# Nanobody side-chain swaps against a Pyrobaculum histidine kinase

The target was a histidine kinase from Pyrobaculum, possibly a single domain of it.

Target sequence: MNAGAIASKNVICIKPSASILDAAKLMAQRNIGFLIVSSDCKRDLAGVISERDIIRAIASGIQPSEPVDNIMTRKVVYVYKDTPVWEIARLMRKYNIRHILVMDNGQIFGVISIRDLLKESDVIERLVEYAEERIDEISAHD

Starting nanobody (both chains numbered sequentially): QVQLQESGGGLVQAGGSLRLSCAASGSISGFIFMGWYRQAPGKQREFVAISQDRFINYAGSVKGRFTISRDNAKNTVYLQMNSLEPEDTAVYYCNVDTLDGDYWGQGTQVTVSA

Computed backbone of the complex, before any changes:
């Protein structure tokens, strides 16, 4: 089970020059908490923006009229279509993120949410198998 | 384990240029990110530039003025800093992220005088 098999290909993008208010409205309208910041929604990956980024910006006194470029996350964690789901889960844990971008041939392919991982029975089964392998390995050395 | 050593910092007048280098030693397989951060006195460490495979990102305040590059044969990442401003004064840190750990250099001071 790889990223390409579980990613949502219905990606939602916003331009870097769009306002923070525009980002919030788009998230509310589409019932999503995560946007890709891109001028073309294809190759130009500028960053990502989450509800958490918007909340932090407002709490810091940043005006909703300011561009998303000023507050977006530029350290974008992404994977490829052939990345296995256990590595995706590890990356989400390492970076404390609930969404991960999937890239293919330098283009935006899709997005995986932690909810997408949890809904897949094969993914859950694979994570359990991975944990059991680690437990057996540790016990053998004790 | 990765060891990182920055060099190339110094004192420069506004409008000037500097080139920072970060040499990596040890095992470097499995890198997720390589990049540069900076910290001015009394401020939090902030993102400057980062690369992941073929994608490069910059902080908005440095875009167009700074360029990150890499020499794989030397395991070295560079930060070319042009059109420097006093606001760029900070300690600049090289950073490498892997699945198994994050590694930082000790930092190099950049001071830009008016």
């Amino acid at each position: 089970m790889n990223a390409g098999a579980i990613a949502s290909k219905n990606v939602i993008c916003i331009k870097p020059s769009a306002s923070i208010l525009d980002a919030a409205k788009l998230m509310a309208q589409r019932n999503i908490g995560f946007l890709i910041v891109s001028s073309d929604c294809k190759r130009d990956l500028a960053g990502v923006i989450s509800e958490r980024d918007i909340i932090r910006a407002i709490a810091s006194g940043i005006q909703p009229s300011e561009p998303v470029d000023n507050i977006m996350t530029r350290k974008v964690v992404y994977v490829y279509k052939d990345t296995p789901v256990w590595e995706i889960a590890r990356l989400m844990r390492k970076y404390n993120i609930r969404h991960i971008l999937v890239m293919d041939n330098g283009q935006i392919f899709g997005v995986i949410s932690i909810r997408d991982l949890l809904k897949e029975s094969d993914v859950i089964e694979r994570l359990v198998e991975y944990a059991e392998e680690r437990i057996d390995e540790i016990s053998a050395h004790d | 384990q990765v060891q990182l050593q920055e060099s190339g910092g110094g004192l420069v007048q506004a409008g000037g240029s500097l080139r920072l280098s970060c040499a990596a030693s040890g095992s470097i397989s499995g890198f997720i990110f390589m990049g540069w951060y900076r910290q001015a006195p009394g401020k939090q460490r902030e993102f400057v530039a980062i690369s992941q495979d073929r994608f490069i990102n910059y902080a908005g305040s440095v875009k167009g003025r700074f360029t990150i590059s890499r020499d794989n044969a030397k395991n070295t990442v560079y930060l070319q800093m042009n059109s420097l401003e006093p606001e760029d004064t900070a300690v600049y840190y090289c950073n490498v992220d892997t699945l198994d750990g994050d590694y930082w250099g000790q930092g190099t001071q950049v001071t830009v005088s008016a």

All structures and binding outcomes here were computed predictions, not measurements.

## Trial 1

D53K seemed to diminish predicted affinity. In CDR2, the binder's D53 had hydrogen-bonded to target Y80, whereas lysine only rested against that residue. The salt bridge from binder D102 to target K94 also disappeared. A carboxylate can accept a hydrogen bond from a tyrosine hydroxyl and a charged lysine cannot, which may explain the loss.

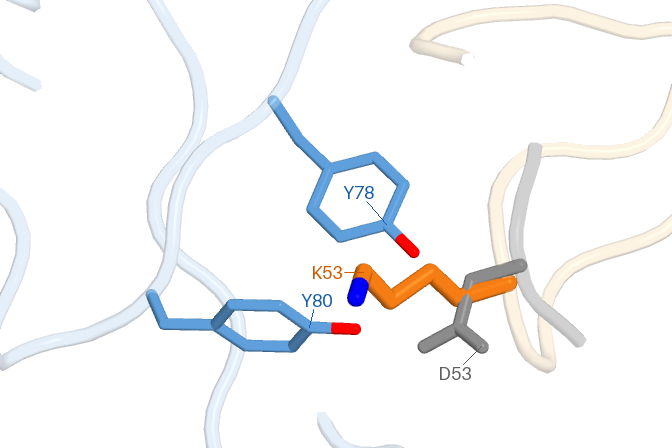
D53K near target Y78 and Y80, with the old side chain in gray, the new one in orange and target residues in blue. These views use one predicted model apiece and draw its polar contacts as dashes; the text follows the consensus of the predictions, so the two can differ.

## Trial 2

Once N57K was made, the binder was predicted to grip the target more loosely than the incumbent did. N57, in CDR2, had hydrogen-bonded to the backbone of target A46 and R74. The variant could not be placed reliably. A short amide probably suited those backbone groups better than a long, positive side chain beside an arginine.

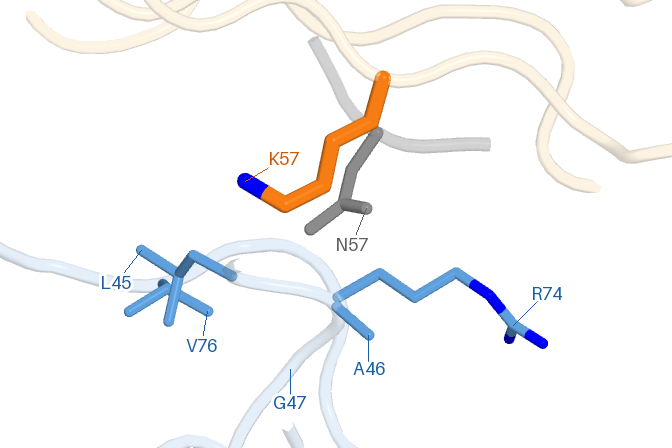
N57K with target L45, A46, R74 and V76.

## Trial 3

With F31Y/F55W introduced, predicted affinity rose, and this variant became the incumbent. In CDR2, F55 had touched only target Y78. Tryptophan kept that contact, reached target L45 and V76, and hydrogen-bonded to the L45 backbone. Binder L99 also picked up target R90.

Position 31, in CDR1, made no consistent contact before or after. The larger ring and NH donor of W55 offered the likelier explanation, though neither swap was tested alone.

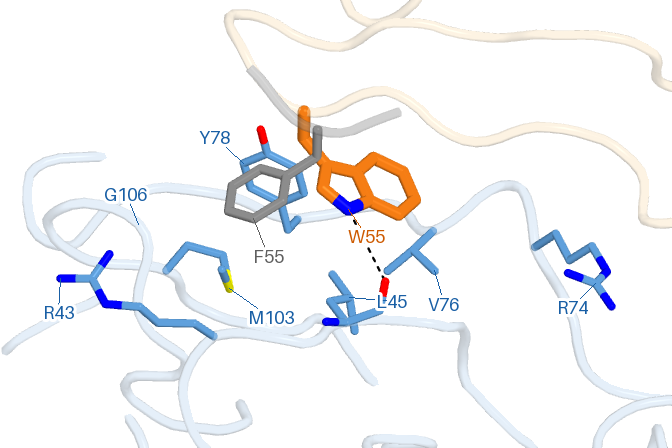
F55W with target L45, V76 and Y78.

## Trial 4

I50V/D102R seemed to diminish predicted affinity sharply, leaving no dependable binding arrangement. I50 in CDR2 had lain against target K75, and D102 in CDR3 had formed a salt bridge with target K94. Valine shortened the first side chain, and arginine reversed the charge of the second. Repulsion from the target's lysines was plausible, but the two effects were not separated.

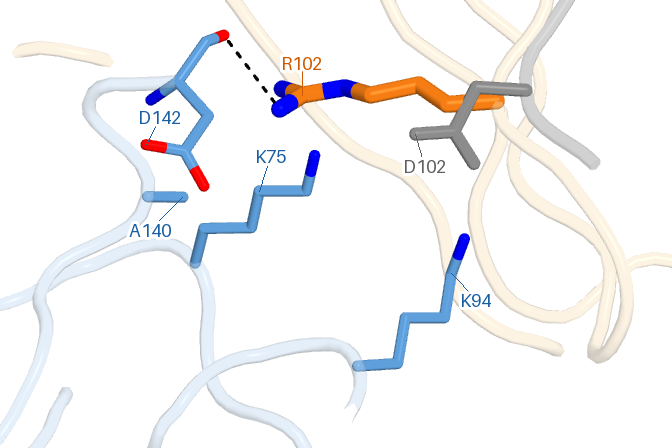
D102R with target K75 and K94.

## Trial 5

Once F33Y/I50V was made, the modelled grip was looser than the incumbent's. In CDR1, tyrosine kept the contacts of F33 with target K75, V76, V77 and Y95 and added hydrogen bonds to the backbone of both valines. V50 still touched target K75, but binder D102 lost its salt bridge.

The extra hydrogen bonds brought no net benefit. Burying a hydroxyl may have been costly, or the smaller valine may have filled its space less well.

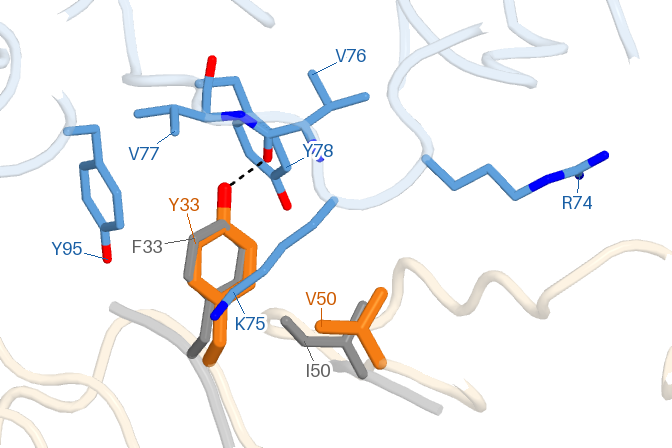
F33Y/I50V with target K75, V76, V77 and Y95.

## Trial 6

With I32L introduced, predicted affinity fell. Both isomers at this CDR1 position lay against L91, K94 and Y95 in a target helix. The differences came elsewhere: binder D97 gained a salt bridge to target K94 and contact with target Y95, while the bonds from framework Y37 to target K75 and from binder D102 to target K94 vanished. The different branching may have nudged neighboring side chains.

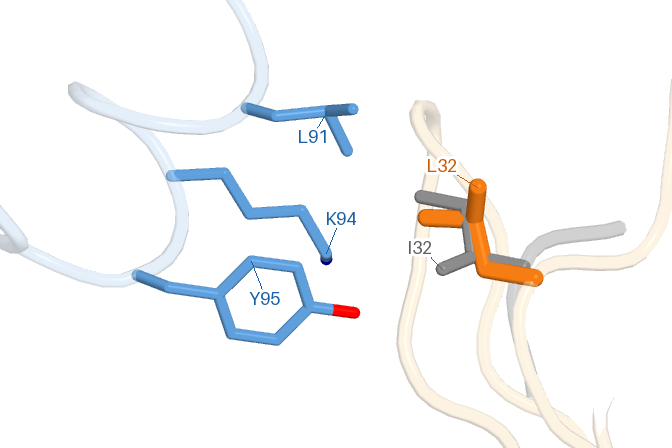
I32L with target L91, K94 and Y95.

## Trial 7

L99V/D102W seemed to diminish predicted affinity greatly, and no trustworthy complex emerged. L99 in CDR3 had nestled against target E87, R90 and L91, with its backbone hydrogen-bonded to R90. Valine offered less reach, while tryptophan replaced the binder acid paired with target K94 by a bulky, neutral ring. Either swap could have been responsible.

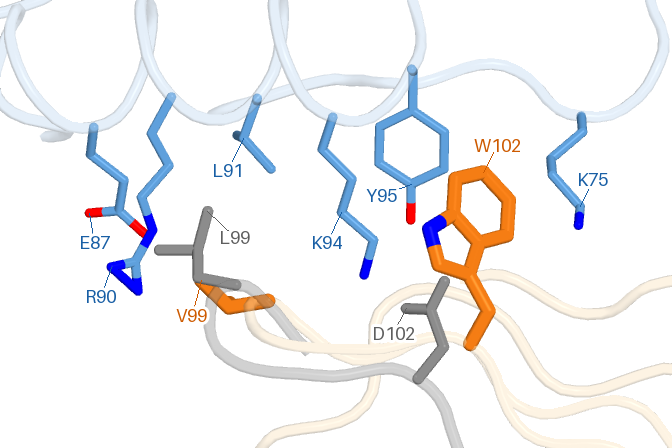
L99V/D102W with target E87, R90, L91 and K94.

## Trial 8

Once N95M/D100E was made in CDR3, the binder was expected to hold the target less tightly than the incumbent did. Binder position 95 only grazed target K75 with either side chain. D100 had formed a salt bridge with target R90, but glutamate found no stable partner despite carrying the same charge. Binder Y37 also lost its hydrogen bond to target K75, and L99 lost touch with target E87. Neither swap could be singled out.

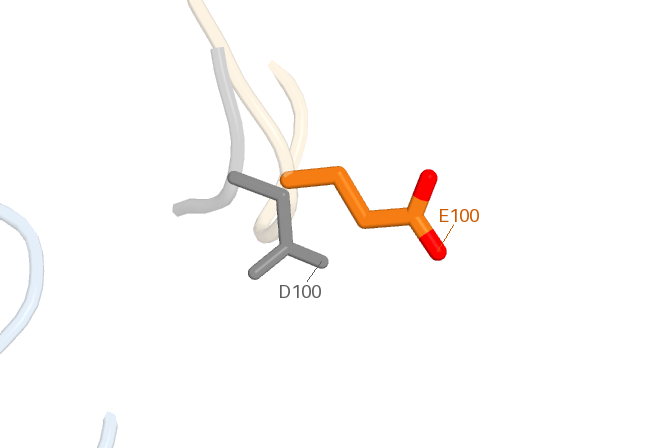
D100E, with the old binder laid onto the new pose and no target residue close enough to draw.

## Trial 9

With L99P introduced, predicted affinity fell steeply, and the binder's placement became uncertain. Proline gave up the side chain that had reached target E87, R90 and L91. It also restricts backbone shape, so it may have distorted the stretch of CDR3 that hydrogen-bonded to R90.

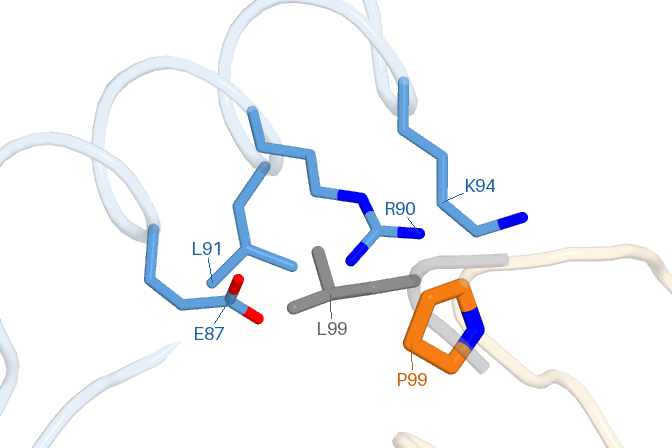
L99P with target E87, R90, L91 and K94.

## Trial 10

D53N/L99I seemed to diminish predicted affinity. Asparagine touched target Y80 without the hydrogen bond that aspartate had made. Isoleucine met target R90 and K94, giving up leucine's contacts with E87 and L91 and its backbone bond to R90. Binder Y37 and D102 lost their polar contacts too.

Although the swaps were confounded, the results so far suggested that binder position 53 preferred an acid and position 99 preferred leucine's particular shape.

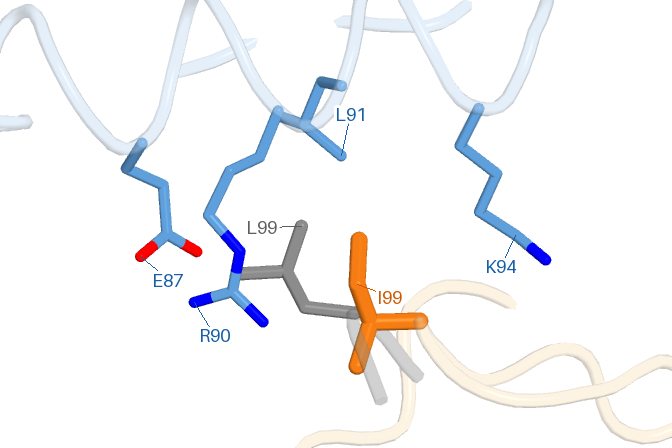
L99I with target E87, R90, L91 and K94.

## Trial 11

Once N95D/D100E was made, the computed grip was weaker than the incumbent's. Binder D95 gained a salt bridge to target K75, and this time E100 kept the bridge to target R90. However, binder I32, Y37 and L99 lost their contacts with target L91, K75 and E87, respectively.

Both E100 variants had shed the same Y37 and L99 contacts. The longer acid may have shifted the loop, though changing binder N95 could also have done so.

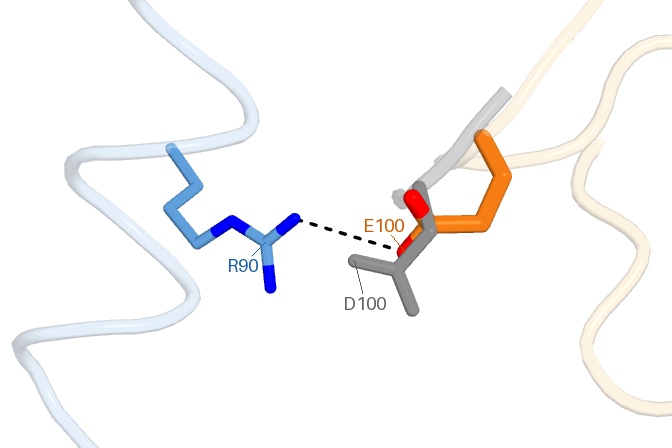
D100E with target R90.

## Trial 12

With I32L/Q52K introduced, predicted affinity rose, and both swaps entered the incumbent. L32 kept the contacts with target L91, K94 and Y95. In CDR2, K52 still lay against target Y78 and bonded to it through its own backbone, but lost glutamine's hydrogen bond to the Y78 backbone.

Because I32L alone had been unfavorable, the gain pointed to Q52K, at least alongside L32. Lysine can interact well with an aromatic ring, but the contacts did not explain the improvement.

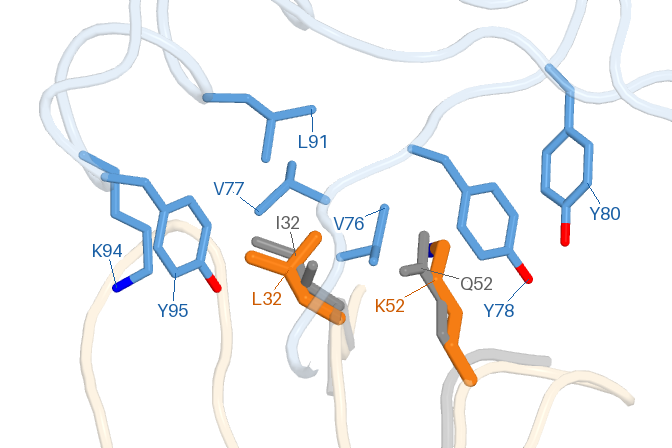
I32L/Q52K with target Y78, L91, K94 and Y95.

## Trial 13

Y58A/D97R seemed to diminish predicted affinity severely, with no credible docking. Y58 in CDR2 had bonded to target R74 through its backbone, which alanine could in principle also do. D97 in CDR3 had bridged target K75 and K94 and hydrogen-bonded to target Y95. An arginine between those lysines was the more obvious liability, though removing the Y58 ring may have contributed.

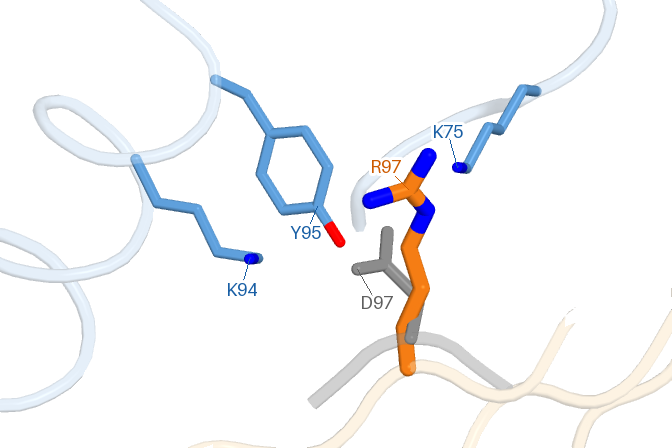
D97R with target K75, K94 and Y95, the variant laid onto the earlier design's pose.

## Trial 14

Once F33L/N95Y was made, the predicted hold was far looser than the incumbent's, and the complex was poorly defined. Leucine removed the flat ring that had spanned target K75, V76, V77 and Y95. Tyrosine added bulk where binder N95 had only brushed target K75. A cavity, crowding or both may have followed.

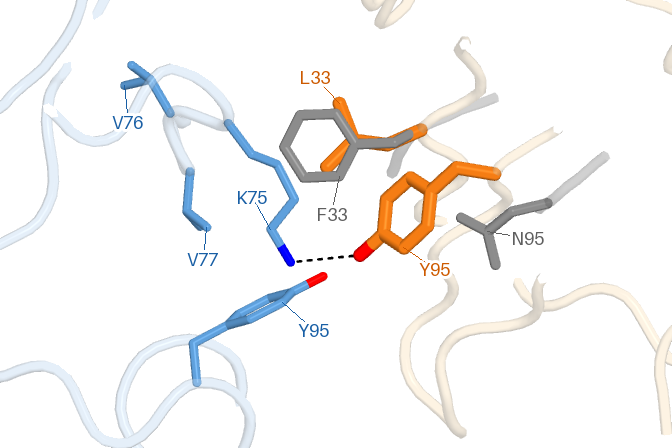
F33L/N95Y with target K75, V76, V77 and Y95.

## Trial 15

With T98I introduced, predicted affinity rose, giving a new incumbent. This CDR3 position hydrogen-bonded to target K94 through its backbone both before and after. Binder L32 and D102 lost their contacts with K94, showing that the D102 salt bridge was dispensable here. Isoleucine may have steadied the loop, but no added contact from that residue accounted for the gain.

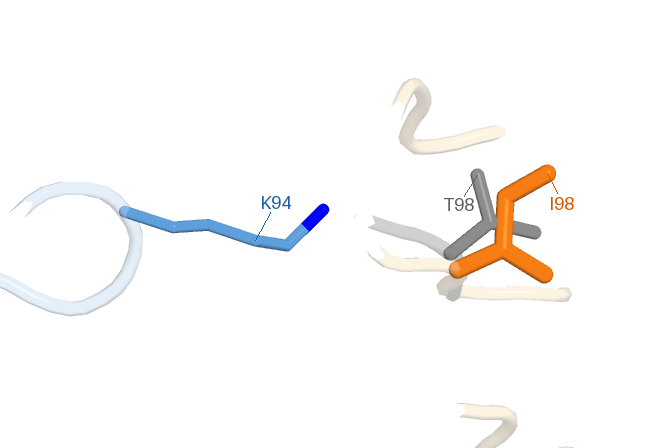
T98I with target K94.

## Trial 16

W55Y/D97N seemed to diminish predicted affinity markedly, and no reliable binding mode remained. W55 had covered target L45, K75, V76 and Y78 and bonded to the L45 backbone; tyrosine offered a smaller ring with a differently placed donor. Asparagine removed the charge with which D97 had engaged target K75 and K94. Both losses could have mattered.

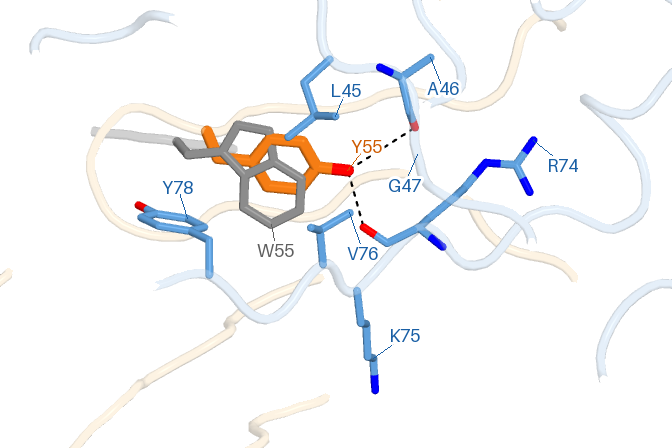
W55Y with target L45, K75, V76 and Y78.

## Trial 17

Once Y31S was made, the binder was predicted to grip far more loosely than the incumbent did. Although uninvolved when first introduced, Y31 by now touched target Y78 and L91 and hydrogen-bonded to the Y78 backbone. Serine made no lasting contact. It kept a hydroxyl but probably lacked the ring and length needed to span the gap.

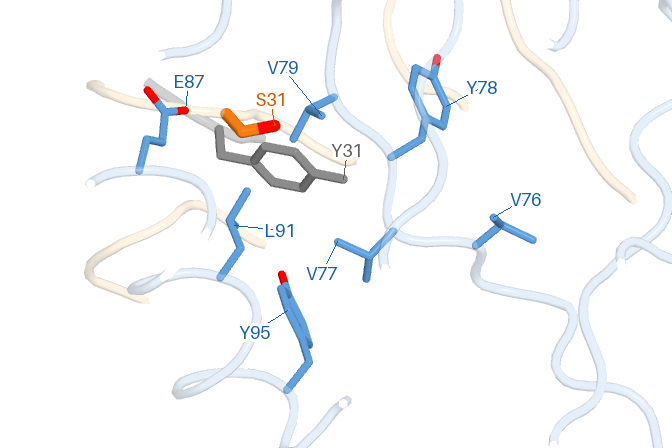
Y31S with target Y78 and L91.

## The best design and what the target favored

The best design came from trial 15 and carried F31Y/I32L/Q52K/F55W/T98I. Its interface was modelled with confidence, and its predicted binding was far better than that of the starting nanobody.

Final sequence: QVQLQESGGGLVQAGGSLRLSCAASGSISGYLFMGWYRQAPGKQREFVAISKDRWINYAGSVKGRFTISRDNAKNTVYLQMNSLEPEDTAVYYCNVDILDGDYWGQGTQVTVSA

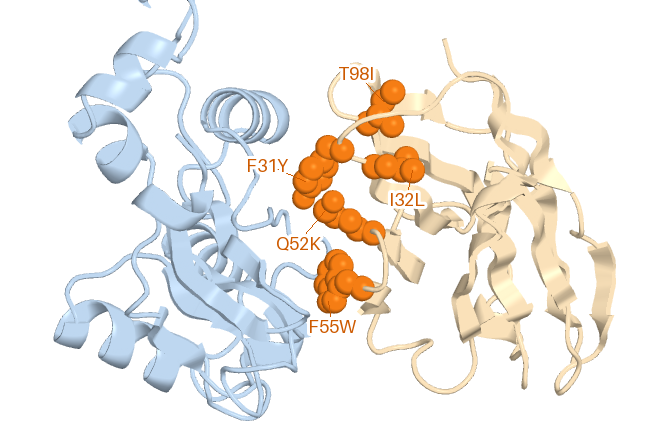
The final complex, with the target in pale blue, the binder in pale orange and side chains that differ from the start as orange spheres.

The predictions favored aromatic side chains along the target's loop from K75 to Y78: binder Y31 reaching Y78 and L91, F33 against K75, V77 and Y95, and W55 extending to L45. Nearby, they favored isoleucine at binder position 50 against target K75, lysine at 52 beside target Y78, an acid at 53 for target Y80, and a short amide at 57 for the backbone of target A46 and R74.

At the target's helix, they favored binder D97 engaging K94 and Y95 along with the loop's K75, D100 paired with R90, and leucine at 99 against R90 and L91. Isoleucine was preferred to threonine at binder position 98, for reasons that remained unclear.

The predictions argued against lysine at binder position 53 or 57, proline at 99 and serine at 31. Less certainly, because the swaps were paired, they disfavored removing the charge at 97, placing arginine at 97 or 102, lengthening D100, replacing N95 and shrinking the side chains at 33, 50 or 55. An added hydrogen bond or salt bridge did not by itself ensure better predicted binding.